# Designing an antibody against a DUF493 domain-containing protein

The site on this DUF493 domain-containing protein mixes acidic side chains with lysines, an arginine and exposed hydrophobic groups. Covering a hydrophobic surface is generally favorable, but taking water away from a neighboring charge is costly unless that charge gains a partner. An antibody has to manage both at once.

Target sequence: MNGKIEILENDKNQRIDDFYLTFKKKLEEIHTFPSDYVFKFIVSAEQSNIAKVHSIFENADASFSMRDSKNGKYSSITVKAPVSDADDVVIYYRQVAAIDGVMML

Starting antibody Fv: VH: QVQLQQSGPRLVRPSQTLSLTCAISGDSISAELLYWSWIRQSPSRGLEWLGRTSFLLEWKNDYAVSVKSRITVNPDTSRNQFTLQLNSVTPEDTALYYCARLRRTPSDNKFDYWGQGTLVTVSS VL: QSALTQPASVSGSPGQSITISCTGTSSDPRFRGRVSWYQQHPDKAPKVLLYDVSKRPSGVSSRFSGSKSGNTASLTISGLQAEDQADYHCSSPGPKSSWVFGGGTKLTVL

Folding the sequences together gives this model.
Amino acid sequence: MNGKIEILENDKNQRIDDFYLTFKKKLEEIHTFPSDYVFKFIVSAEQSNIAKVHSIFENADASFSMRDSKNGKYSSITVKAPVSDADDVVIYYRQVAAIDGVMML
Amino acid sequence: QVQLQQSGPRLVRPSQTLSLTCAISGDSISAELLYWSWIRQSPSRGLEWLGRTSFLLEWKNDYAVSVKSRITVNPDTSRNQFTLQLNSVTPEDTALYYCARLRRTPSDNKFDYWGQGTLVTVSS
Amino acid sequence: QSALTQPASVSGSPGQSITISCTGTSSDPRFRGRVSWYQQHPDKAPKVLLYDVSKRPSGVSSRFSGSKSGNTASLTISGLQAEDQADYHCSSPGPKSSWVFGGGTKLTVL
């Protein structure tokens, strides 16, 4: 059972890495860097998750805007931050993706 | 503790290839968010970034436009080192060559470790 | 020709404050948000003093401070000491994932 669980977990991690690699290559084809980049996230509307997103960008010259869902369970967070290349975009997305309860848009 | 140790010849003839090696201890060349760079300093002044190799999901190389047609930077993961090859050198390539690590995280962007430097003379 | 312009030399007396400028040719402040400063003593490799304009690595004296305004970043050294005599280089990201350095500034402590 543990070996089967490890195989399924490795397949999931490979698909995530494949997504980011494809995304990075696409950014390099269509985006001009350096630039401002607009990140969009959906988070559970708990203060700790919102604070975690803010802390990831705290050293960037970033601007934030937020909108709560109508039922108050979720917030959309938009972050406009300067990035030097596609690697910066991937680094930010991977760090935010590690927060439980955050969805990328 | 991270250390970068350089090696390579100090005299290269014009039109030949300059080759330098930077050996890394206390860190892994394939660690993500680390960029392994070559920077040179001419005898009179001035630091000039030449290029880098880095790993983020795949190996990627980036080079300065001024040398892009002549430069190769290669990682060697089995020896935990990276190399500079600069083809078709001229006396204008005479410089003090450094390798350096750039740490690139959302909270950190600096060349924090440097090799000891190698003075390379290009002369007949 | 460097894309970042620094004065060739500055001088000051012990106890004084001095400022070294680093001016870019681009008006894009995103490059200047990643300005770093390096101190280089004779026959030594550069050592980072500041990064991301104003942040100090652990072990760097608070006498070193940084700022920016428009296209210009500044390194300020307060309470000058003899050991501050060195070359100072600024750096920032450049196009196509490159990095650029200023021409360097020689600081003489009189």
């Amino acid at each position: 059972m543990n070996g089967k669980i490890e195989i399924l977990e490795n397949d999931k991690n490979q698909r995530i890495d494949d997504f980011y690699l494809t995304f990075k290559k696409k950014l390099e084809e269509i985006h001009t860097f350096p630039s401002d980049y607009v990140f969009k996230f959906i988070v559970s509307a708990e203060q700790s998750n919102i604070a975690k997103v803010h802390s990831i960008f705290e050293n960037a010259d970033a601007s934030f805007s937020m909108r709560d869902s109508k039922n108050g369970k979720y917030s959309s967070i938009t972050v406009k931050a300067p990035v030097s290349d596609a690697d910066d975009v991937v680094i930010y997305y991977r760090q935010v993706a590690a927060i439980d309860g955050v969805m990328m848009l | 503790q991270v250390q970068l140790q350089q090696s390579g010849p100090r005299l290269v003839r014009p039109s030949q290839t300059l080759s330098l090696t930077c050996a890394i201890s206390g860190d892994s060349i394939s660690a993500e968010l680390l960029y392994w760079s070559w920077i040179r300093q001419s005898p009179s002044r001035g630091l000039e970034w030449l290029g880098r190799t880095s790993f983020l999901l795949e190996w990627k190389n980036d080079y300065a436009v001024s040398v892009k047609s002549r430069i190769t930077v290669n990682p060697d993961t089995s020896r935990n080192q990276f190399t500079l090859q600069l083809n078709s050198v001229t006396p204008e390539d005479t410089a003090l060559y450094y390798c350096a690590r750039l740490r690139r995280t959302p909270s950190d962007n600096k060349f924090d470790y440097w090799g000891q430097g190698t003075l390379v003379t290009v002369s007949s | 020709q460097s894309a970042l312009t620094q004065p060739a030399s500055v001088s000051g007396s012990p106890g004084q404050s001095i400022t070294i400028s680093c001016t870019g040719t681009s008006s894009d402040p995103r490059f200047r948000g990643r300005v770093s400063w390096y101190q280089q003593h004779p026959d030594k490799a550069p050592k980072v003093l500041l990064y991301d304009v104003s942040k100090r690595p652990s072990g760097v004296s608070s006498r070193f401070s940084g700022s920016k305004s428009g296209n210009t970043a500044s390194l300020t050294i307060s309470g000058l000491q003899a050991e501050d005599q060195a070359d100072y280089h600024c750096s920032s990201p450049g196009p196509k994932s490159s990095w650029v350095f200023g021409g360097g500034t020689k600081l003489t402590v009189l």

All structures and changes in binding described here come from computation, not measurement. The prefixes H: and L: mark the antibody's heavy and light chains, each numbered sequentially, and unprefixed residues belong to the target. Each candidate is built on and compared with the baseline, the best design so far.

## 1. H:R52S + L:R34W + L:S97A

H:Arg52 forms a salt bridge with Asp85, L:Ser97 hydrogen-bonds to the same residue, and L:Arg34 grazes Tyr92. Replacing them is predicted to weaken binding, so the starting design remains the baseline. The model cannot place this candidate reliably. Removing partners of Asp85 is a plausible cause, though no single mutation can be blamed.

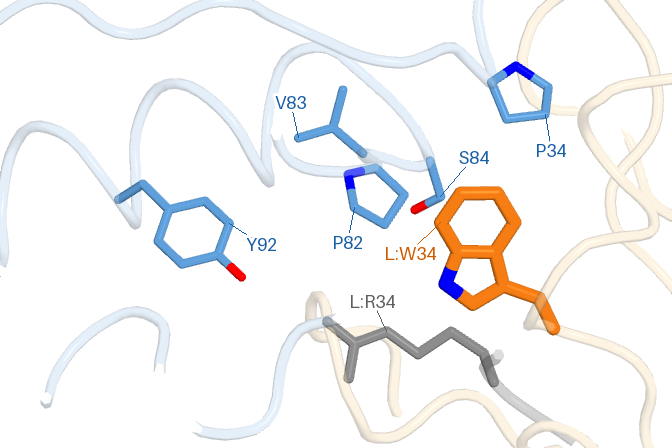
L:R34W near Pro34, Pro82, Val83, Ser84 and Tyr92, with the old side chain gray, the new one orange and target residues blue. Only one of the repeated predictions is pictured each time, with dashes for its possible hydrogen bonds; the text goes by what most predictions agree on, which may be fewer bonds.

## 2. H:S107T

H:Ser107, in CDR-H3, rests against Asn59. Threonine is expected to help and joins the baseline. It keeps that contact and adds a backbone hydrogen bond to Asn59, while H:Pro106 reaches Ile56 and L:Arg32 meets Asp61 and Pro82. The branched side chain may steady the loop.

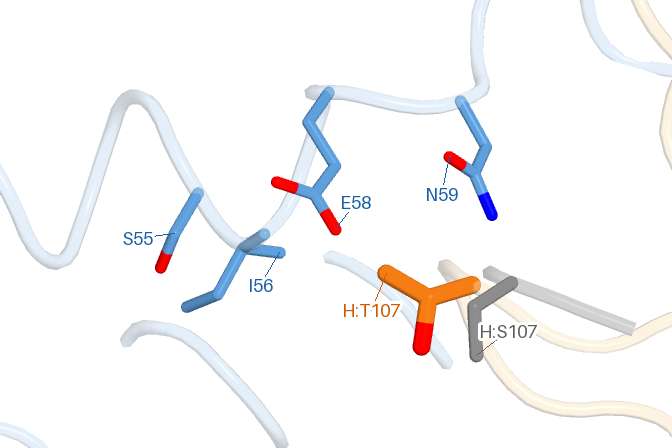
H:S107T beside Ile56 and Asn59.

## 3. H:L33Y

H:Leu33, in CDR-H1, lies against hydrophobic Ile91. With tyrosine, the candidate is more likely to bind, by the model, and becomes the baseline. H:Tyr33 still contacts Ile91, and L:Arg32 gains a hydrogen bond to the Asp61 backbone. A broad ring may cover the isoleucine better.

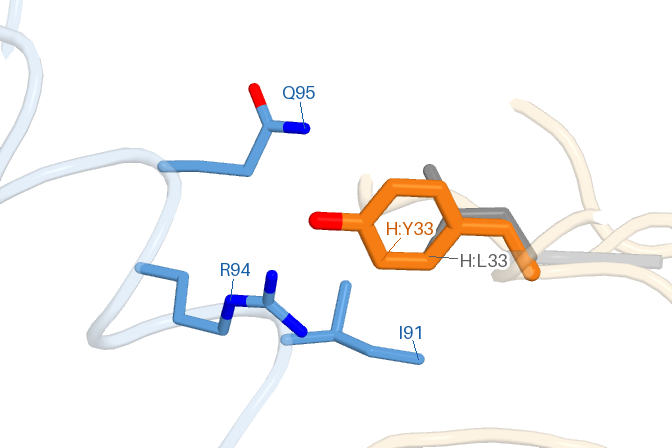
H:L33Y with Ile91, Arg94 and Gln95.

## 4. H:E32D + H:T105L + L:S97N

H:Glu32 pairs with Arg94, H:Thr105 brushes Ile91, and L:Ser97 hydrogen-bonds to Asp85. The combination is expected to hurt badly and is dropped. H:Asp32 keeps its salt bridge, but L:Asn97 only skims Ser84 and Asp85. H:Arg52 loses Asp85, and H:Lys60 switches to it from Glu28. This disturbed network may account for the loss.

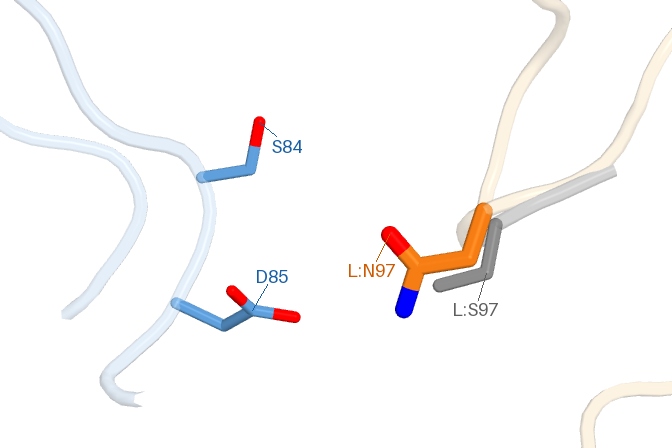
L:S97N near Ser84 and Asp85, with the old binder laid onto the new pose.

## 5. H:K60H + H:P106F + L:G33N

H:Lys60 forms a salt bridge with Glu28, H:Pro106 nestles among Ile56, Ile91, Tyr92 and Gln95, and L:Gly33 grazes Asn59 and Asp61. Binding is predicted to weaken greatly, and the baseline stands. H:His60 leans on Lys24 instead of Glu28, and H:Phe106 retains only Ile56 and Gln95. The antibody shifts, and H:Leu56 loses its hold on Asp87 and Val90. Lost charge or added bulk could be responsible.

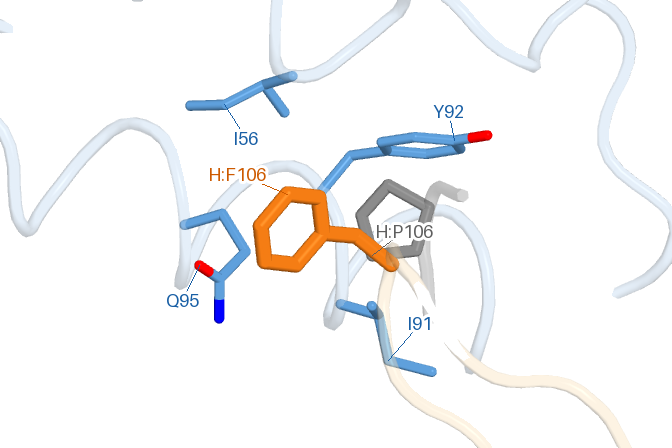
H:P106F among Ile56, Ile91, Tyr92 and Gln95.

## 6. H:E32W + H:S54K + H:L57Q

H:Glu32 pairs with Arg94, H:Ser54 lightly touches Asp87, and H:Leu57 covers Asp17, Tyr20 and Leu21 on a helix. By the model, this candidate is less likely to bind, and it is set aside. In a shifted pose, H:Trp32 takes over the leucine's patch, H:Lys54 pairs with Glu28 but sits near like-charged Lys24, and H:Gln57 meets Leu21 and Lys25. These gains apparently fail to repay contacts lost at Arg94, Ile91 and Asp85.

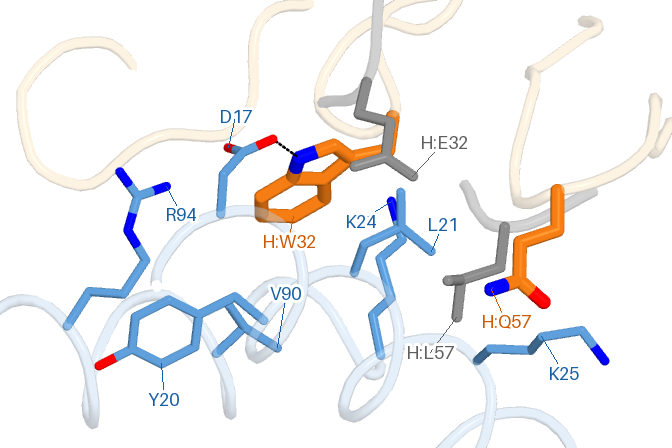
H:E32W + H:L57Q near Asp17, Tyr20, Leu21 and Arg94, with the old binder laid onto the new pose.

## 7. H:L56F

H:Leu56, in CDR-H2, sits against Asp87, Val90 and Ile91 and makes a backbone hydrogen bond to Lys24. Phenylalanine leaves predicted binding about the same, so leucine stays. The ring preserves these contacts and also reaches Arg94, suggesting room for a larger hydrophobic group but little reward for it.

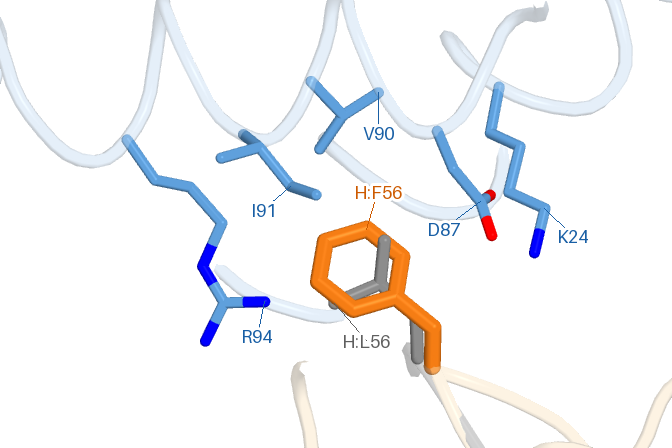
H:L56F with Lys24, Asp87, Val90, Ile91 and Arg94.

## 8. H:K110S

H:Lys110, in CDR-H3, has no lasting contact with the target. Serine is expected to hurt and is not kept. It makes no lasting contact either, but the hydrogen bonds from H:Thr107 to Asn59 and L:Arg32 to Asp61 disappear. The effect seems indirect, perhaps through loop shape or overall charge.

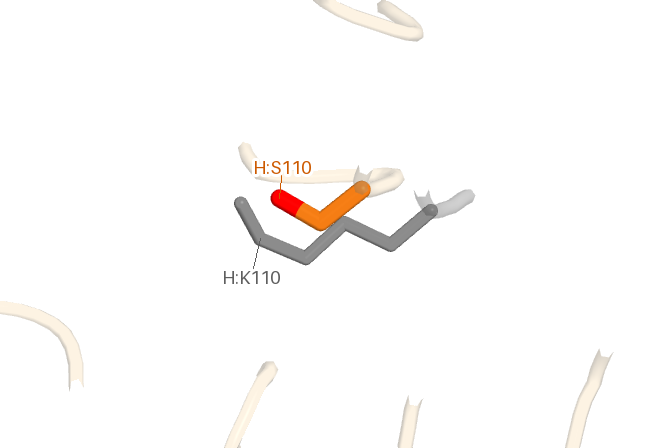
H:K110S, with no target residue close enough to draw.

## 9. H:R52W + H:E58W + L:R32L

All three original residues form salt bridges: H:Arg52 with Asp85, H:Glu58 with Lys25, and L:Arg32 with Asp36 and Asp61. The mutations are predicted to weaken binding sharply and are discarded. No dependable pose emerges, so it is only an inference that bulky, uncharged groups serve these charged partners poorly.

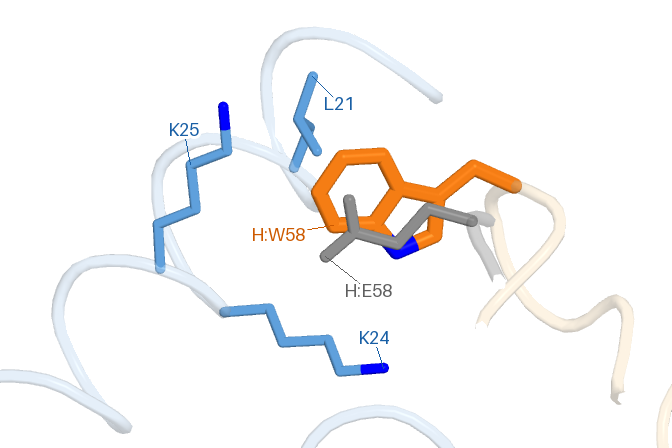
H:E58W near Leu21, Lys24 and Lys25.

## 10. H:Y33W + H:L56Q + L:R32M

H:Tyr33 contacts Ile91, H:Leu56 covers Asp87, Val90 and Ile91, and L:Arg32 pairs with Asp36 and Asp61. The model finds this candidate far less likely to bind, leaving the baseline in place. H:Trp33 touches Ile91 and Gln95, but H:Gln56 keeps only the backbone bond to Lys24, and L:Met32 disengages. Lost hydrophobic cover and lost charge pairing may both contribute.

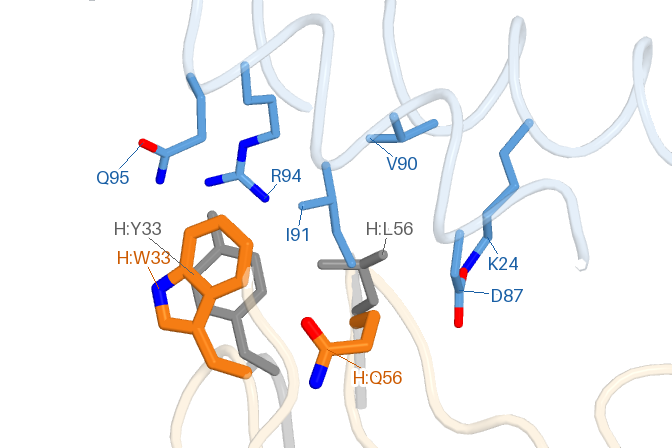
H:Y33W + H:L56Q around Asp87, Val90, Ile91 and Gln95.

## 11. H:Y35N + L:R34I + L:G94K

H:Tyr35 hydrogen-bonds to Asp87 and L:Arg34 to Tyr92, while L:Gly94 has no regular partner. These mutations are expected to hurt severely and are dropped. H:Asn35 and L:Lys94 make no stable contact, and L:Ile34 merely brushes Asn59. Asparagine is probably too short to reach Asp87, though its share of the loss is not isolated.

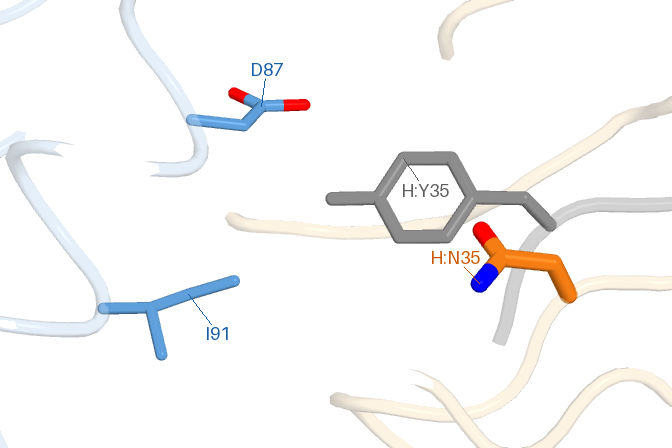
H:Y35N beside Asp87 and Ile91.

## 12. H:R104K + L:R34L + L:K55H

H:Arg104, in CDR-H3, pairs with Asp85 and Asp88, L:Arg34 hydrogen-bonds to Tyr92, and L:Lys55 rests on Asn59. Together the mutations are predicted to strengthen binding, and all enter the baseline.

H:Lys104 keeps the salt bridges, hydrogen-bonds to Ser84 and lies along Asp87 and Ile91. L:Leu34 settles against Pro82, Val83 and Ser84, and L:His55 hydrogen-bonds to Asn59. Elsewhere, H:Asn109 bonds to Asp88 and L:Lys68 pairs with Asp61, although H:Thr107 loses its bond to Asn59 and L:Arg32 its bridge to Asp36. Closer fit around the acidic cluster may explain the gain.

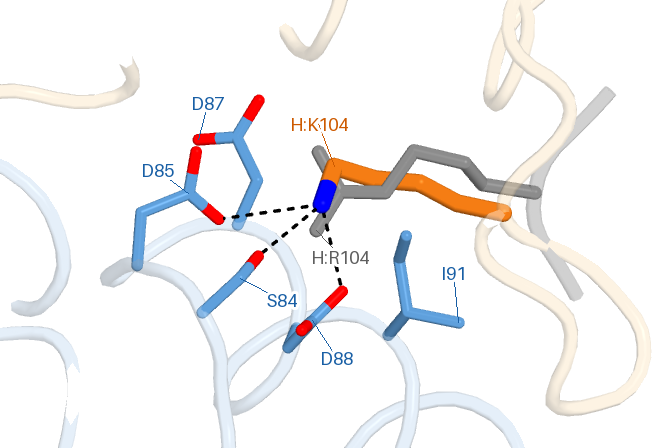
H:R104K with Ser84, Asp85, Asp87, Asp88 and Ile91.

## 13. H:K104R

This reversal changes only H:Lys104, which touches Ser84, Asp85, Asp87, Asp88 and Ile91. Arginine is predicted to weaken binding, so lysine stays. The salt bridges and the Ser84 hydrogen bond survive, but close contact with Asp87 and Ile91 goes, as does the bond from H:Asn109 to Asp88. With charge unchanged, lysine's slimmer tip probably fits these surroundings better.

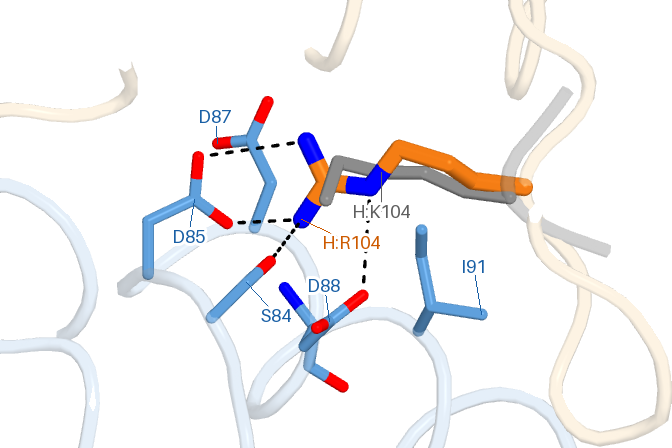
H:K104R with Ser84, Asp85, Asp87, Asp88 and Ile91.

## 14. H:Y33P

H:Tyr33 lies against Ile91. Proline is expected to hurt greatly and is not adopted. It still touches Ile91, but H:Leu56 loses Val90, H:Lys104 loses Ile91 and H:Thr107 loses Tyr92. Proline restricts the backbone and lacks an amide hydrogen, so it may distort CDR-H1 and unsettle neighboring loops.

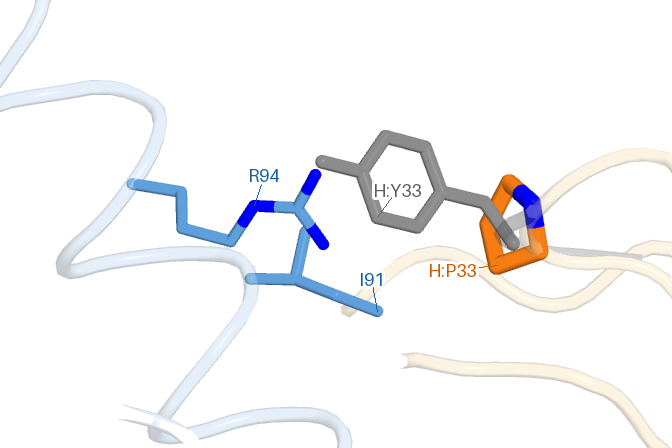
H:Y33P near Ile91 and Arg94.

## 15. H:T105S

H:Thr105 makes glancing contact with Gln95. Predicted binding is essentially unchanged with serine, and threonine is retained. Serine touches Gln95 just as lightly, suggesting that the methyl group contributes little.

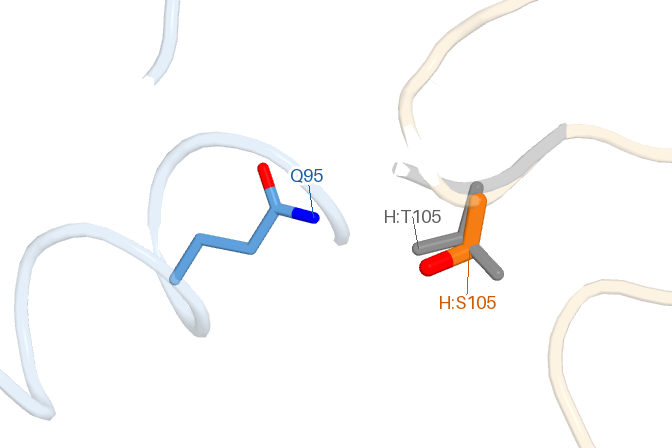
H:T105S beside Gln95.

## The resulting design

The best design is candidate 12, carrying H:L33Y + H:R104K + H:S107T + L:R34L + L:K55H. By the model, it is far more likely to bind than the starting antibody, and its interface is predicted with confidence.

Final sequence: VH: QVQLQQSGPRLVRPSQTLSLTCAISGDSISAEYLYWSWIRQSPSRGLEWLGRTSFLLEWKNDYAVSVKSRITVNPDTSRNQFTLQLNSVTPEDTALYYCARLRKTPTDNKFDYWGQGTLVTVSS VL: QSALTQPASVSGSPGQSITISCTGTSSDPRFRGLVSWYQQHPDKAPKVLLYDVSHRPSGVSSRFSGSKSGNTASLTISGLQAEDQADYHCSSPGPKSSWVFGGGTKLTVL

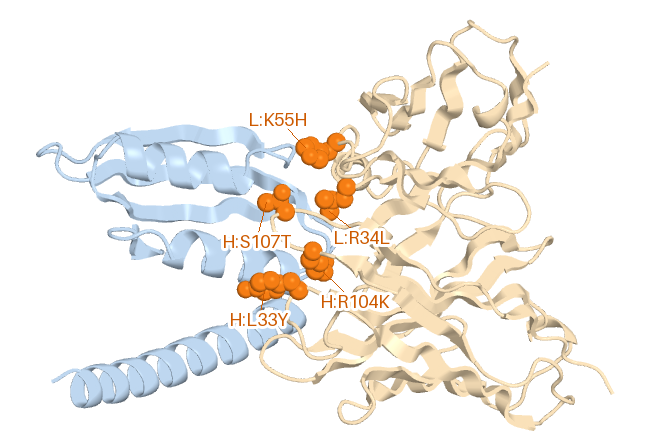
The final complex, with the target pale blue, the antibody pale orange and side chains that differ from the start as orange spheres.

## What this target wants

The predictions favor positive charges and hydrogen-bond donors around Asp85, Asp87 and Asp88, supplied by H:Arg52, H:Lys104, H:Tyr35, H:Asn109 and L:Ser97. Shape counts as well as charge, with lysine preferred to arginine at H:104. Further salt bridges join H:Glu32 to Arg94, H:Glu58 to Lys25 and H:Lys60 to Glu28.

They also favor covering the hydrophobic patches, with tyrosine at H:33 against Ile91, leucine or phenylalanine at H:56 against Val90, and H:Leu57 over Tyr20 and Leu21. Threonine is preferred to serine at H:107, while L:Leu34 and L:His55 have support only as part of a combination.

The changes to avoid, by the model, are proline at H:33, serine at H:110, and combinations that strip charged target residues of their partners or make the hydrophobic contacts polar.